# Designing a minibinder against IalB

The target is the invasion associated locus B (IalB) protein.

Target sequence: MPVLKNTIAPLALMISLVMPAFAQNAQEDDGSYTLQNAPVKREIALMCRFESECFEAESCAETTFSFDLKGRAGGLTATDMAVEVAMVSEIGDATLIGVRSGSAMSLSGGAFDARHLLTIAEGGAARYTLHYADGPMAISYLGACE

Starting binder sequence: NDEEVKEAIRQAAKRAERAAEKLETNPGMGAIFKAEYIQSVYKVQRLWKELLARGFTEEEILPLIQ

Folding the sequences together gives this model.
Amino acid sequence: MPVLKNTIAPLALMISLVMPAFAQNAQEDDGSYTLQNAPVKREIALMCRFESECFEAESCAETTFSFDLKGRAGGLTATDMAVEVAMVSEIGDATLIGVRSGSAMSLSGGAFDARHLLTIAEGGAARYTLHYADGPMAISYLGACE
Amino acid sequence: NDEEVKEAIRQAAKRAERAAEKLETNPGMGAIFKAEYIQSVYKVQRLWKELLARGFTEEEILPLIQ
């Protein structure tokens, strides 16, 4: 696992150098599907509102934090799909990626400083967690997306 | 280079100040702005140590965070 983190960093640099110059969308040349080209596609447009925030081990408090999720899902079947969304909030935007199984989703993303994890259950119940590299420290949210 | 580190500590200090202001004005999002403040303070501390290691004095660093 630690070795894969080091390998991921060099791969991210190589991907960054190649993907901006992404002359031919090399992935598509080997028969792989992208979200754009997936046989089954779905639009994602959800609003997530949270009612509880817990900073570290402190007592949880009420919150008004919310964000929108806007993006796409795609896959070979409607049962299991890759997801890419923009998370848009008052505090900024982030790209989350992950998978959708039925109506449930598991998504993650962010930068080195702050990582996002979002789980949305069938029916819309959601948990969102921010992990900050500095501290380190975390915030947990409970709420729902619809 | 040294100028990049100086600019980074200035920006971290400004971000800490803005987070403190946002915490006061946005009580319903207190955890996020509290975390941003703490994160920014840690970054100032790291960059302060880095500037010392590069040979700057505390007298030279202090104006950068004010």

Every structure here is predicted, and every binding outcome is inferred from those structures rather than measured.

## The binder's loop and second helix

The first mutant makes two replacements in the starting binder, G28K and Q39E. It is predicted to be a worse binder of IalB than the start, which remains the working design. In the binder's loop, G28 uses its backbone to hydrogen-bond with target T63 and T64. On helix 2, Q39 hydrogen-bonds to the backbone of target D113 and rests against Y132 and D134. The mutant cannot be placed reliably on the target, so its contacts are unknown. Losing a flexible glycine could matter, as could putting an acid beside two aspartates.

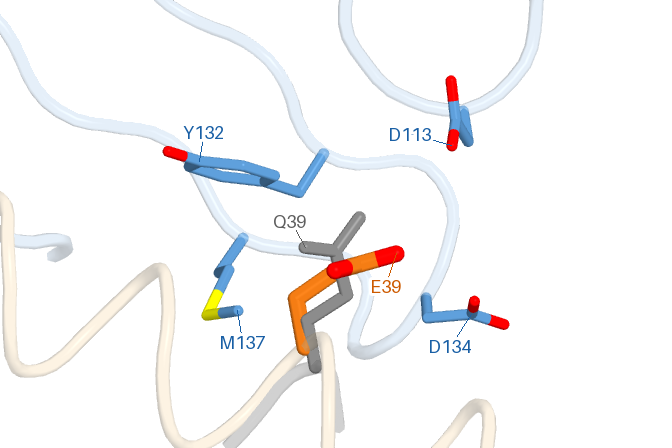
Q39E near target D113, Y132 and D134, with the old side chain in gray, the new one in orange and target residues in blue. Here and below, any dashes link polar atoms that lie close in one sampled model; only those that persist from model to model count as bonds in the text.

If the binder acquires Q39K and R46N, the complex is expected to be about as stable as before, and the working design stands. K39 keeps only the contact with target D134. Farther along helix 2, N46 gives up the arginine's salt bridge to that aspartate, and binder Y42 also leaves it as the pose shifts. The contacts do not explain why these losses are tolerated.

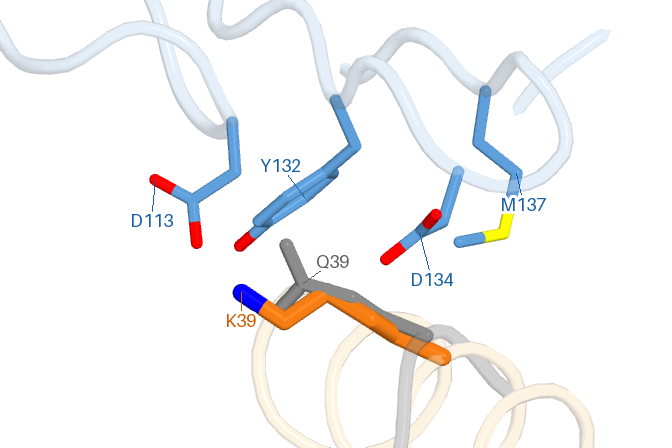
Q39K beside target D113, Y132, D134 and M137.

After A35G and Q39S, the binder is predicted to hold IalB more tightly, and this mutant becomes the working design. Both helix 2 residues shrink. A35 sits against target Y132 and M137, which G35 only grazes, and S39 retains just the contact with Y132. As the binder resettles, its A31 leaves target I139, but its K22 forms a salt bridge with target E90, its I32 backbone hydrogen-bonds to target Y141, and its E36 meets target I91. Smaller residues may let the helix seat better, though neither replacement can be credited alone.

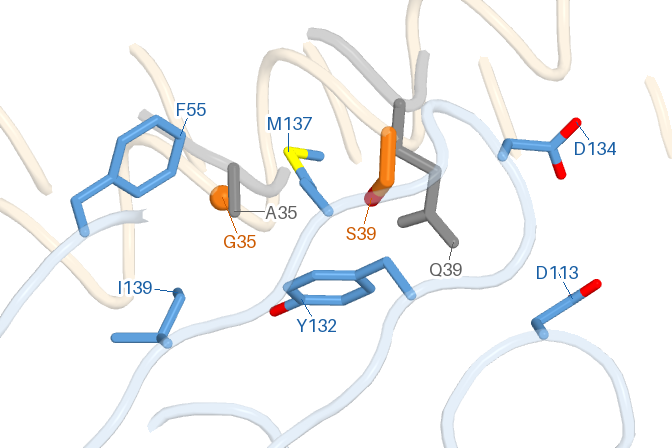
A35G and Q39S among target F55, Y132, D134, M137 and I139.

The K34A mutant's predicted affinity sinks far below that of the working design. Binder K34, on helix 2, lies along target F55 and forms a salt bridge with E58. Lysine suits such a spot because it offers a hydrocarbon stem and a charged tip. Alanine probably does neither job, although the mutant yields no trustworthy pose to confirm this.

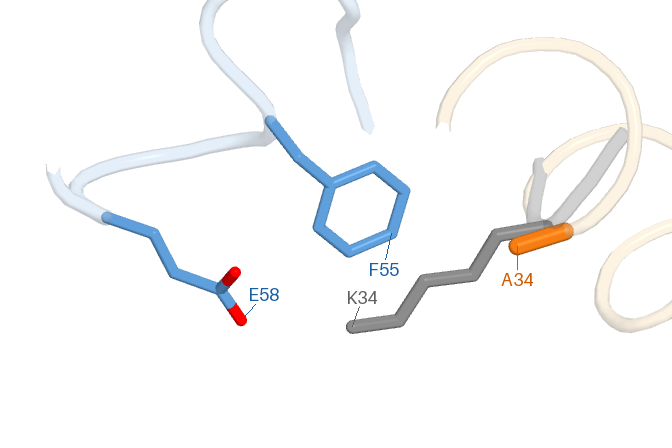
K34A with target F55 and E58.

## Around target I91 and Y132

Against IalB, the R18W mutant is computed to be a far better binder, and it becomes the working design. On helix 1, R18 only brushes target E90, whereas W18 lies against target I91. The pose adjusts, so that binder R15 hydrogen-bonds to the I91 backbone and binder A31 leaves target F55. The likely gain comes from covering a hydrophobic side chain with a broad aromatic ring.

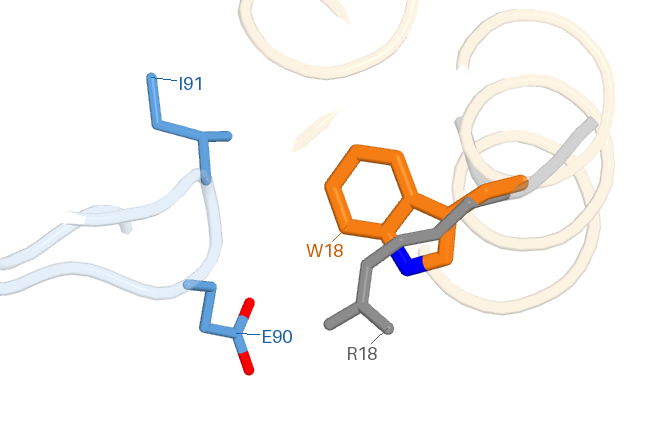
R18W next to target E90 and I91.

With E36M on helix 2, the modelled complex is much less stable, so E36 stays. The glutamate touches target I91 and Y132, and hydrogen-bonds to Y132 through both backbone and side chain. Methionine keeps only the I91 contact, and binder R15 loses its hydrogen bond too. New contacts from binder I32 to target L130 and from binder S39 to the target D134 backbone apparently cannot compensate.

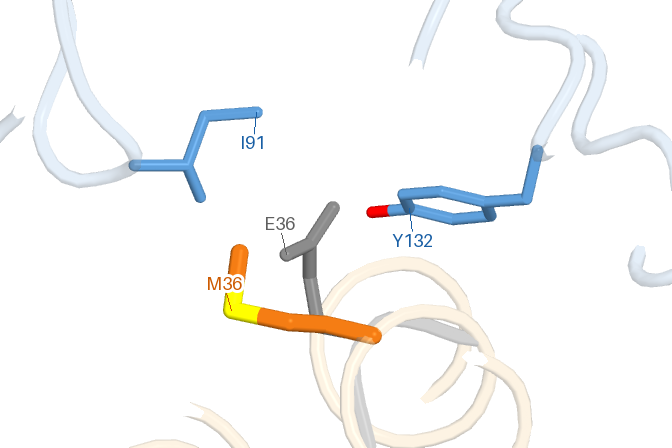
E36M by target I91 and Y132, with the old binder laid onto the new pose.

After G28K and S39E, the predicted hold on the target is far looser than the working design's. In this pose, loop position 28 only skims target E53, T63 and T64, whether glycine or lysine. Binder E39 keeps serine's contact with target Y132 and adds a hydrogen bond to the D134 backbone, but brings negative charge close to D113 and D134. Binder K43 also loses touch with D134. Repulsion is a plausible cause, though the two replacements are never tested separately.

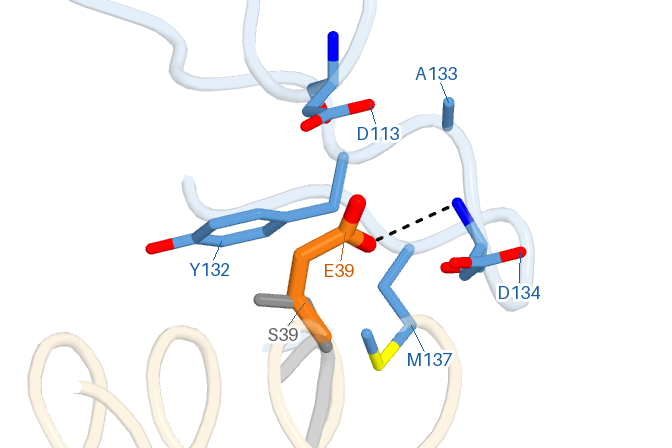
S39E near target D113, Y132 and D134, with the old binder superposed on the new pose.

## Along the binder's helices

The I38L mutant's computed affinity rises above the working design's, and L38 is carried forward. Both isomers, on helix 2, nestle against the hydrophobic target residues F55 and M137. With leucine the pose shifts, and binder Y42 also reaches M137. Leucine branches farther from the backbone and generally favors helices more than isoleucine does, which may allow a more comfortable fit.

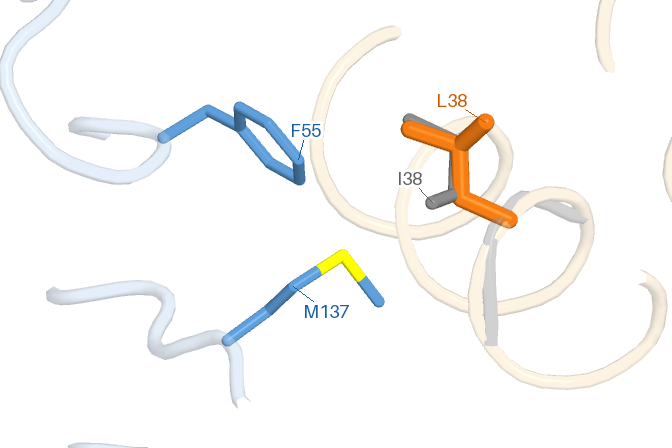
I38L against target F55 and M137, with the old binder overlaid on the new pose.

The Y37F mutant is predicted to be about as good a binder as the working design, which keeps Y37. The pose moves, but neither ring at this helix 2 position makes lasting contact with IalB. The tyrosine hydroxyl therefore seems to contribute little to the interface.

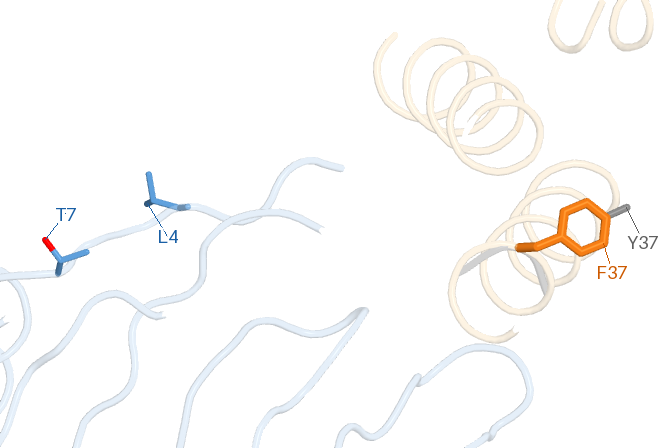
Y37F with target L4 and T7.

Should the binder acquire R46W, the complex is expected to be far less stable. R46 forms a salt bridge with target D134, while tryptophan scarcely reaches that residue in the shifted pose. Compare binder position 18: the same replacement there finds a hydrophobic partner, but here it removes a charge pair and seems to offer little in return.

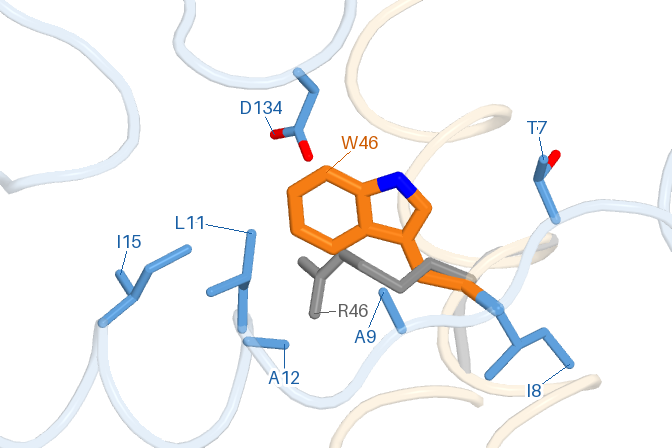
R46W with target D134, I8, L11 and I15, the old binder laid onto the new pose.

After V5I, the modelled binder holds on about as tightly as the working design, and the replacement is not kept. Position 5 lies early in helix 1, where neither residue engages the target consistently. An extra carbon there appears unimportant, even though the pose shifts.

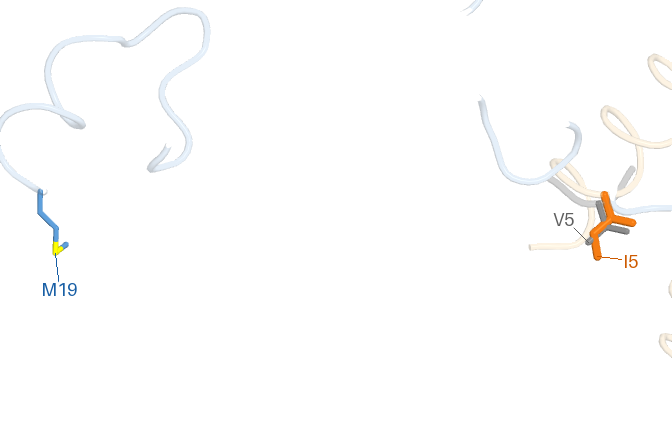
V5I with target M19.

## Target F55 and the acidic residues E58 and D134

The L38M mutant's predicted affinity stays about level with the working design's, so L38 remains. Despite some movement of the binder, methionine covers target F55 and M137 as leucine does. This patch seems to accept either hydrophobic side chain, and both lack isoleucine's branch next to the backbone.

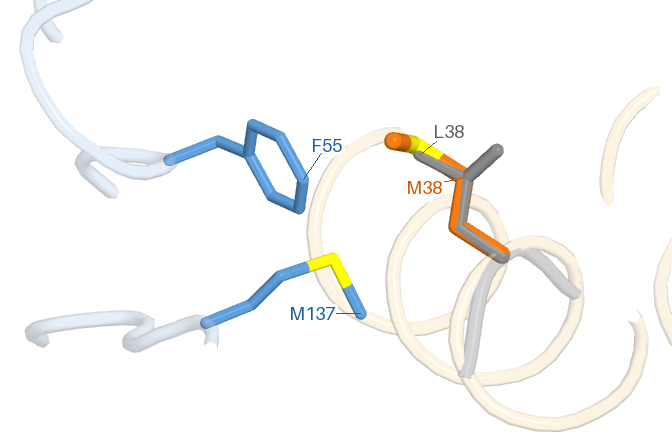
L38M against target F55 and M137.

The K34V mutant is computed to bind IalB worse than the working design. Valine preserves the lysine's contact with target F55 but cannot form its salt bridge to E58. Together with K34A, this suggests that hydrophobic contact does only part of the work at binder position 34, and that the charge matters too.

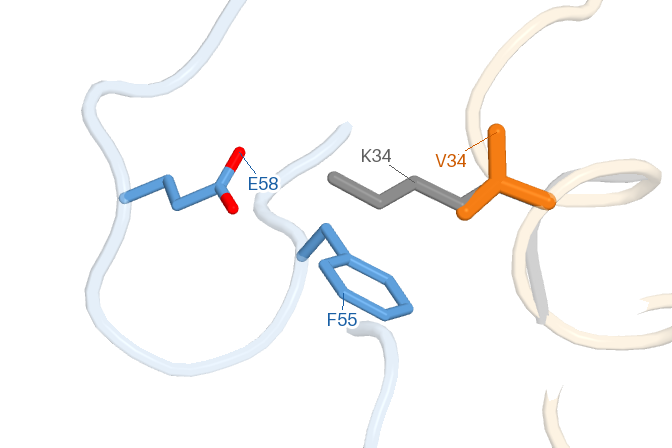
K34V beside target F55 and E58.

Given R46K, the complex is predicted to be less stable, and R46 is retained. Lysine still forms the salt bridge with target D134, but binder K43 no longer rests against target D113. Positive charge alone thus seems insufficient. Arginine's longer reach and broader charged group may better position this part of helix 2.

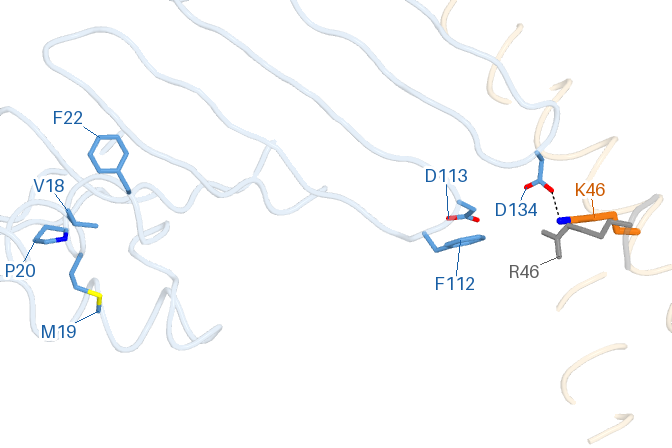
R46K with target F112, D113 and D134.

## The loop and the helices on either side

After K22E and M29W, the binder is expected to grip about as tightly as the working design, and neither replacement is kept. On helix 1, E22 turns a salt bridge with target E90 into a meeting of like charges. In the loop, W29 keeps methionine's contacts with target F65 and E90, and adds packing and hydrogen bonds with T64. Binder E36 meanwhile loses contact with target I91. Gains and losses may cancel, so neither replacement is shown to be neutral alone.

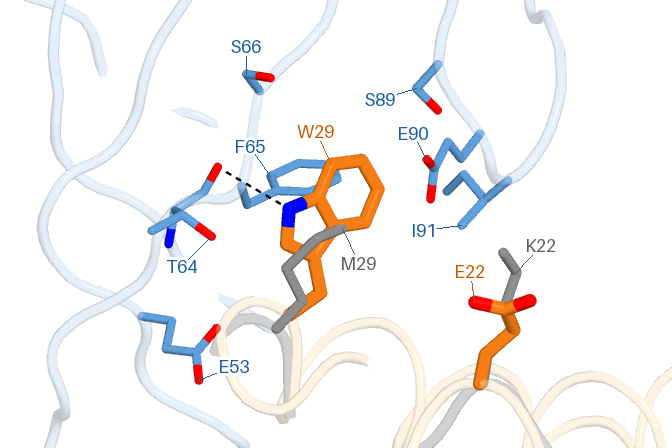
K22E and M29W near target T64, F65, E90 and I91.

With E24D and A31I, predicted affinity falls below the working design's. Position 24, on helix 1, has no persistent target contact in either form. At the start of helix 2, A31 touches target E53 and hydrogen-bonds to it through the backbone. I31 touches E53 and also target F55 and I139, but the pose shifts and the hydrogen bond disappears. The extra bulk may displace the backbone, although D24 cannot be excluded as a cause.

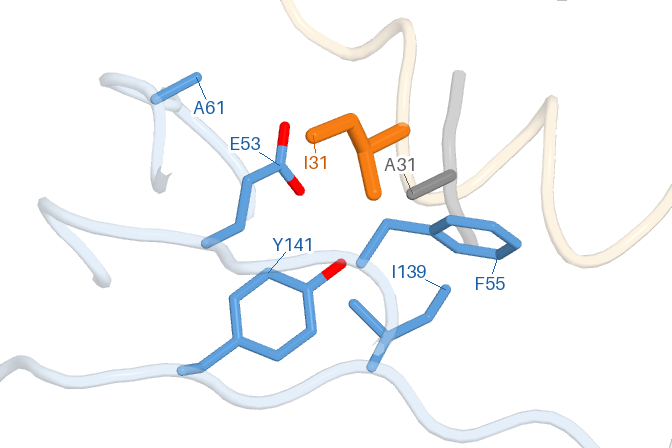
A31I among target E53, F55, I139 and Y141.

The M29L mutant is modelled as roughly the working design's equal in binding IalB, and M29 stays. In an altered pose, leucine keeps the loop's contact with target F65 and drops the one with E90. Methionine, tryptophan and leucine all reach F65, which suggests that covering this ring is the position's main job.

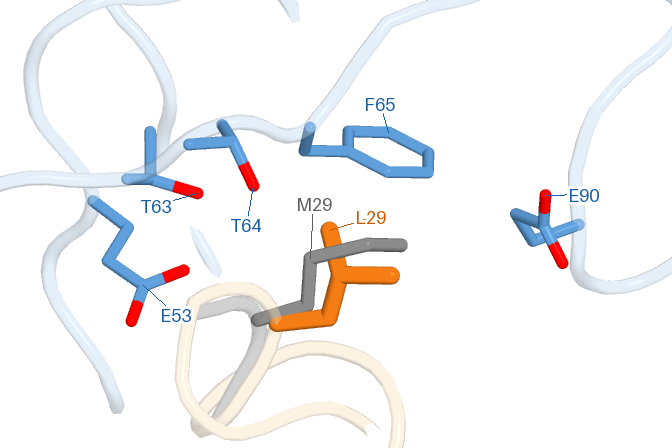
M29L near target T64, F65 and E90.

If the binder takes on E24K and W48F, the computed complex is about as stable as before, and the working design is unchanged. Neither position 24 on helix 1 nor position 48 on helix 2 keeps steady contact with the target, before or after. That probably explains why a charge reversal and a smaller ring are tolerated together.

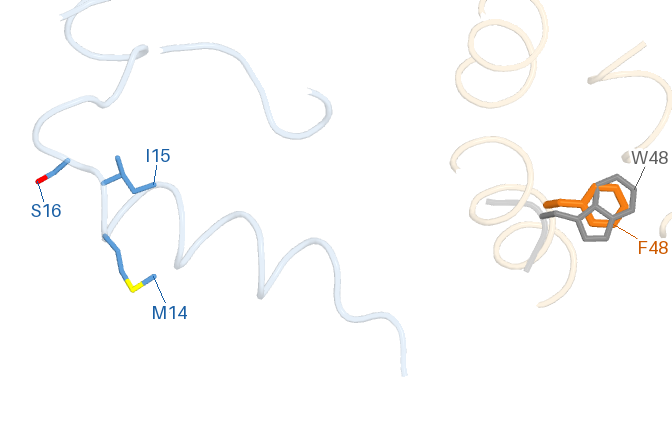
W48F with target M14, I15 and S16.

After A31E and E50K, the binder is predicted to hold IalB far more loosely than the working design does. E31 retains alanine's contacts with target E53 and reaches F55, but places its charge near the acidic E58. The pose shifts, and binder G28 loses its backbone hydrogen bond to target T64. Position 50, on helix 2, has no regular target partner either way, so E31 is the likelier cause, though it is not tested alone.

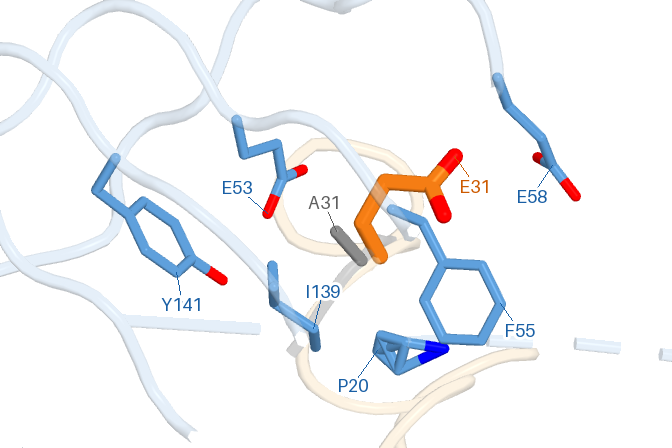
A31E near target E53, F55 and E58.

## The interface as a whole

The best design overall carries R18W, A35G, I38L and Q39S. It is predicted to bind far better than the start, and its interface is modelled with confidence.

Final binder sequence: NDEEVKEAIRQAAKRAEWAAEKLETNPGMGAIFKGEYLSSVYKVQRLWKELLARGFTEEEILPLIQ

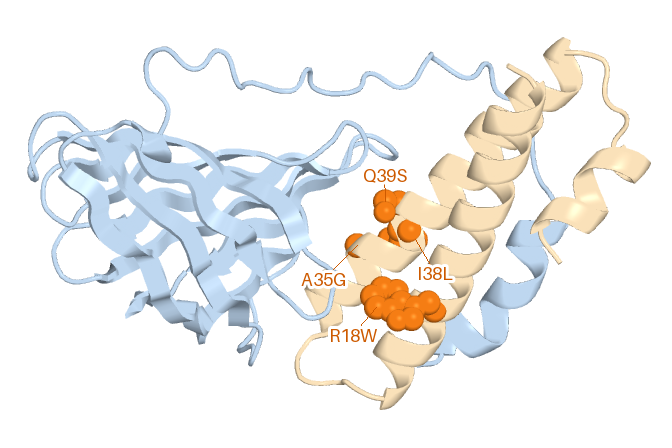
The final complex, with the target in pale blue, the binder in pale orange and side chains that differ from the start as orange spheres.

The predictions favor hydrophobic cover for two target patches. Around target F65 and I91, this comes from binder W18, M29, I32 and F33, with a large benefit from tryptophan at 18 and room for leucine at 29. Over target F55 and M137, leucine or methionine is preferred to isoleucine at binder position 38, and Y42 extends the contact with M137.

Around these patches, the predictions favor specific polar partners: binder K34 for target E58, binder E36 for target Y132, and binder R46, in preference even to lysine, for target D134. Binder K22 and K43 add salt bridges to target E90 and D113, though their individual worth is untested.

Small residues are favored at binder positions 28, 31, 35 and 39, here glycine, alanine, glycine and serine, with the caution that this evidence comes from paired replacements. The predictions argue against removing the polar partners at 34, 36 and 46 and, more tentatively, against bulk at 31 or acidic side chains at 31 and 39, where they face the target's own negative charges.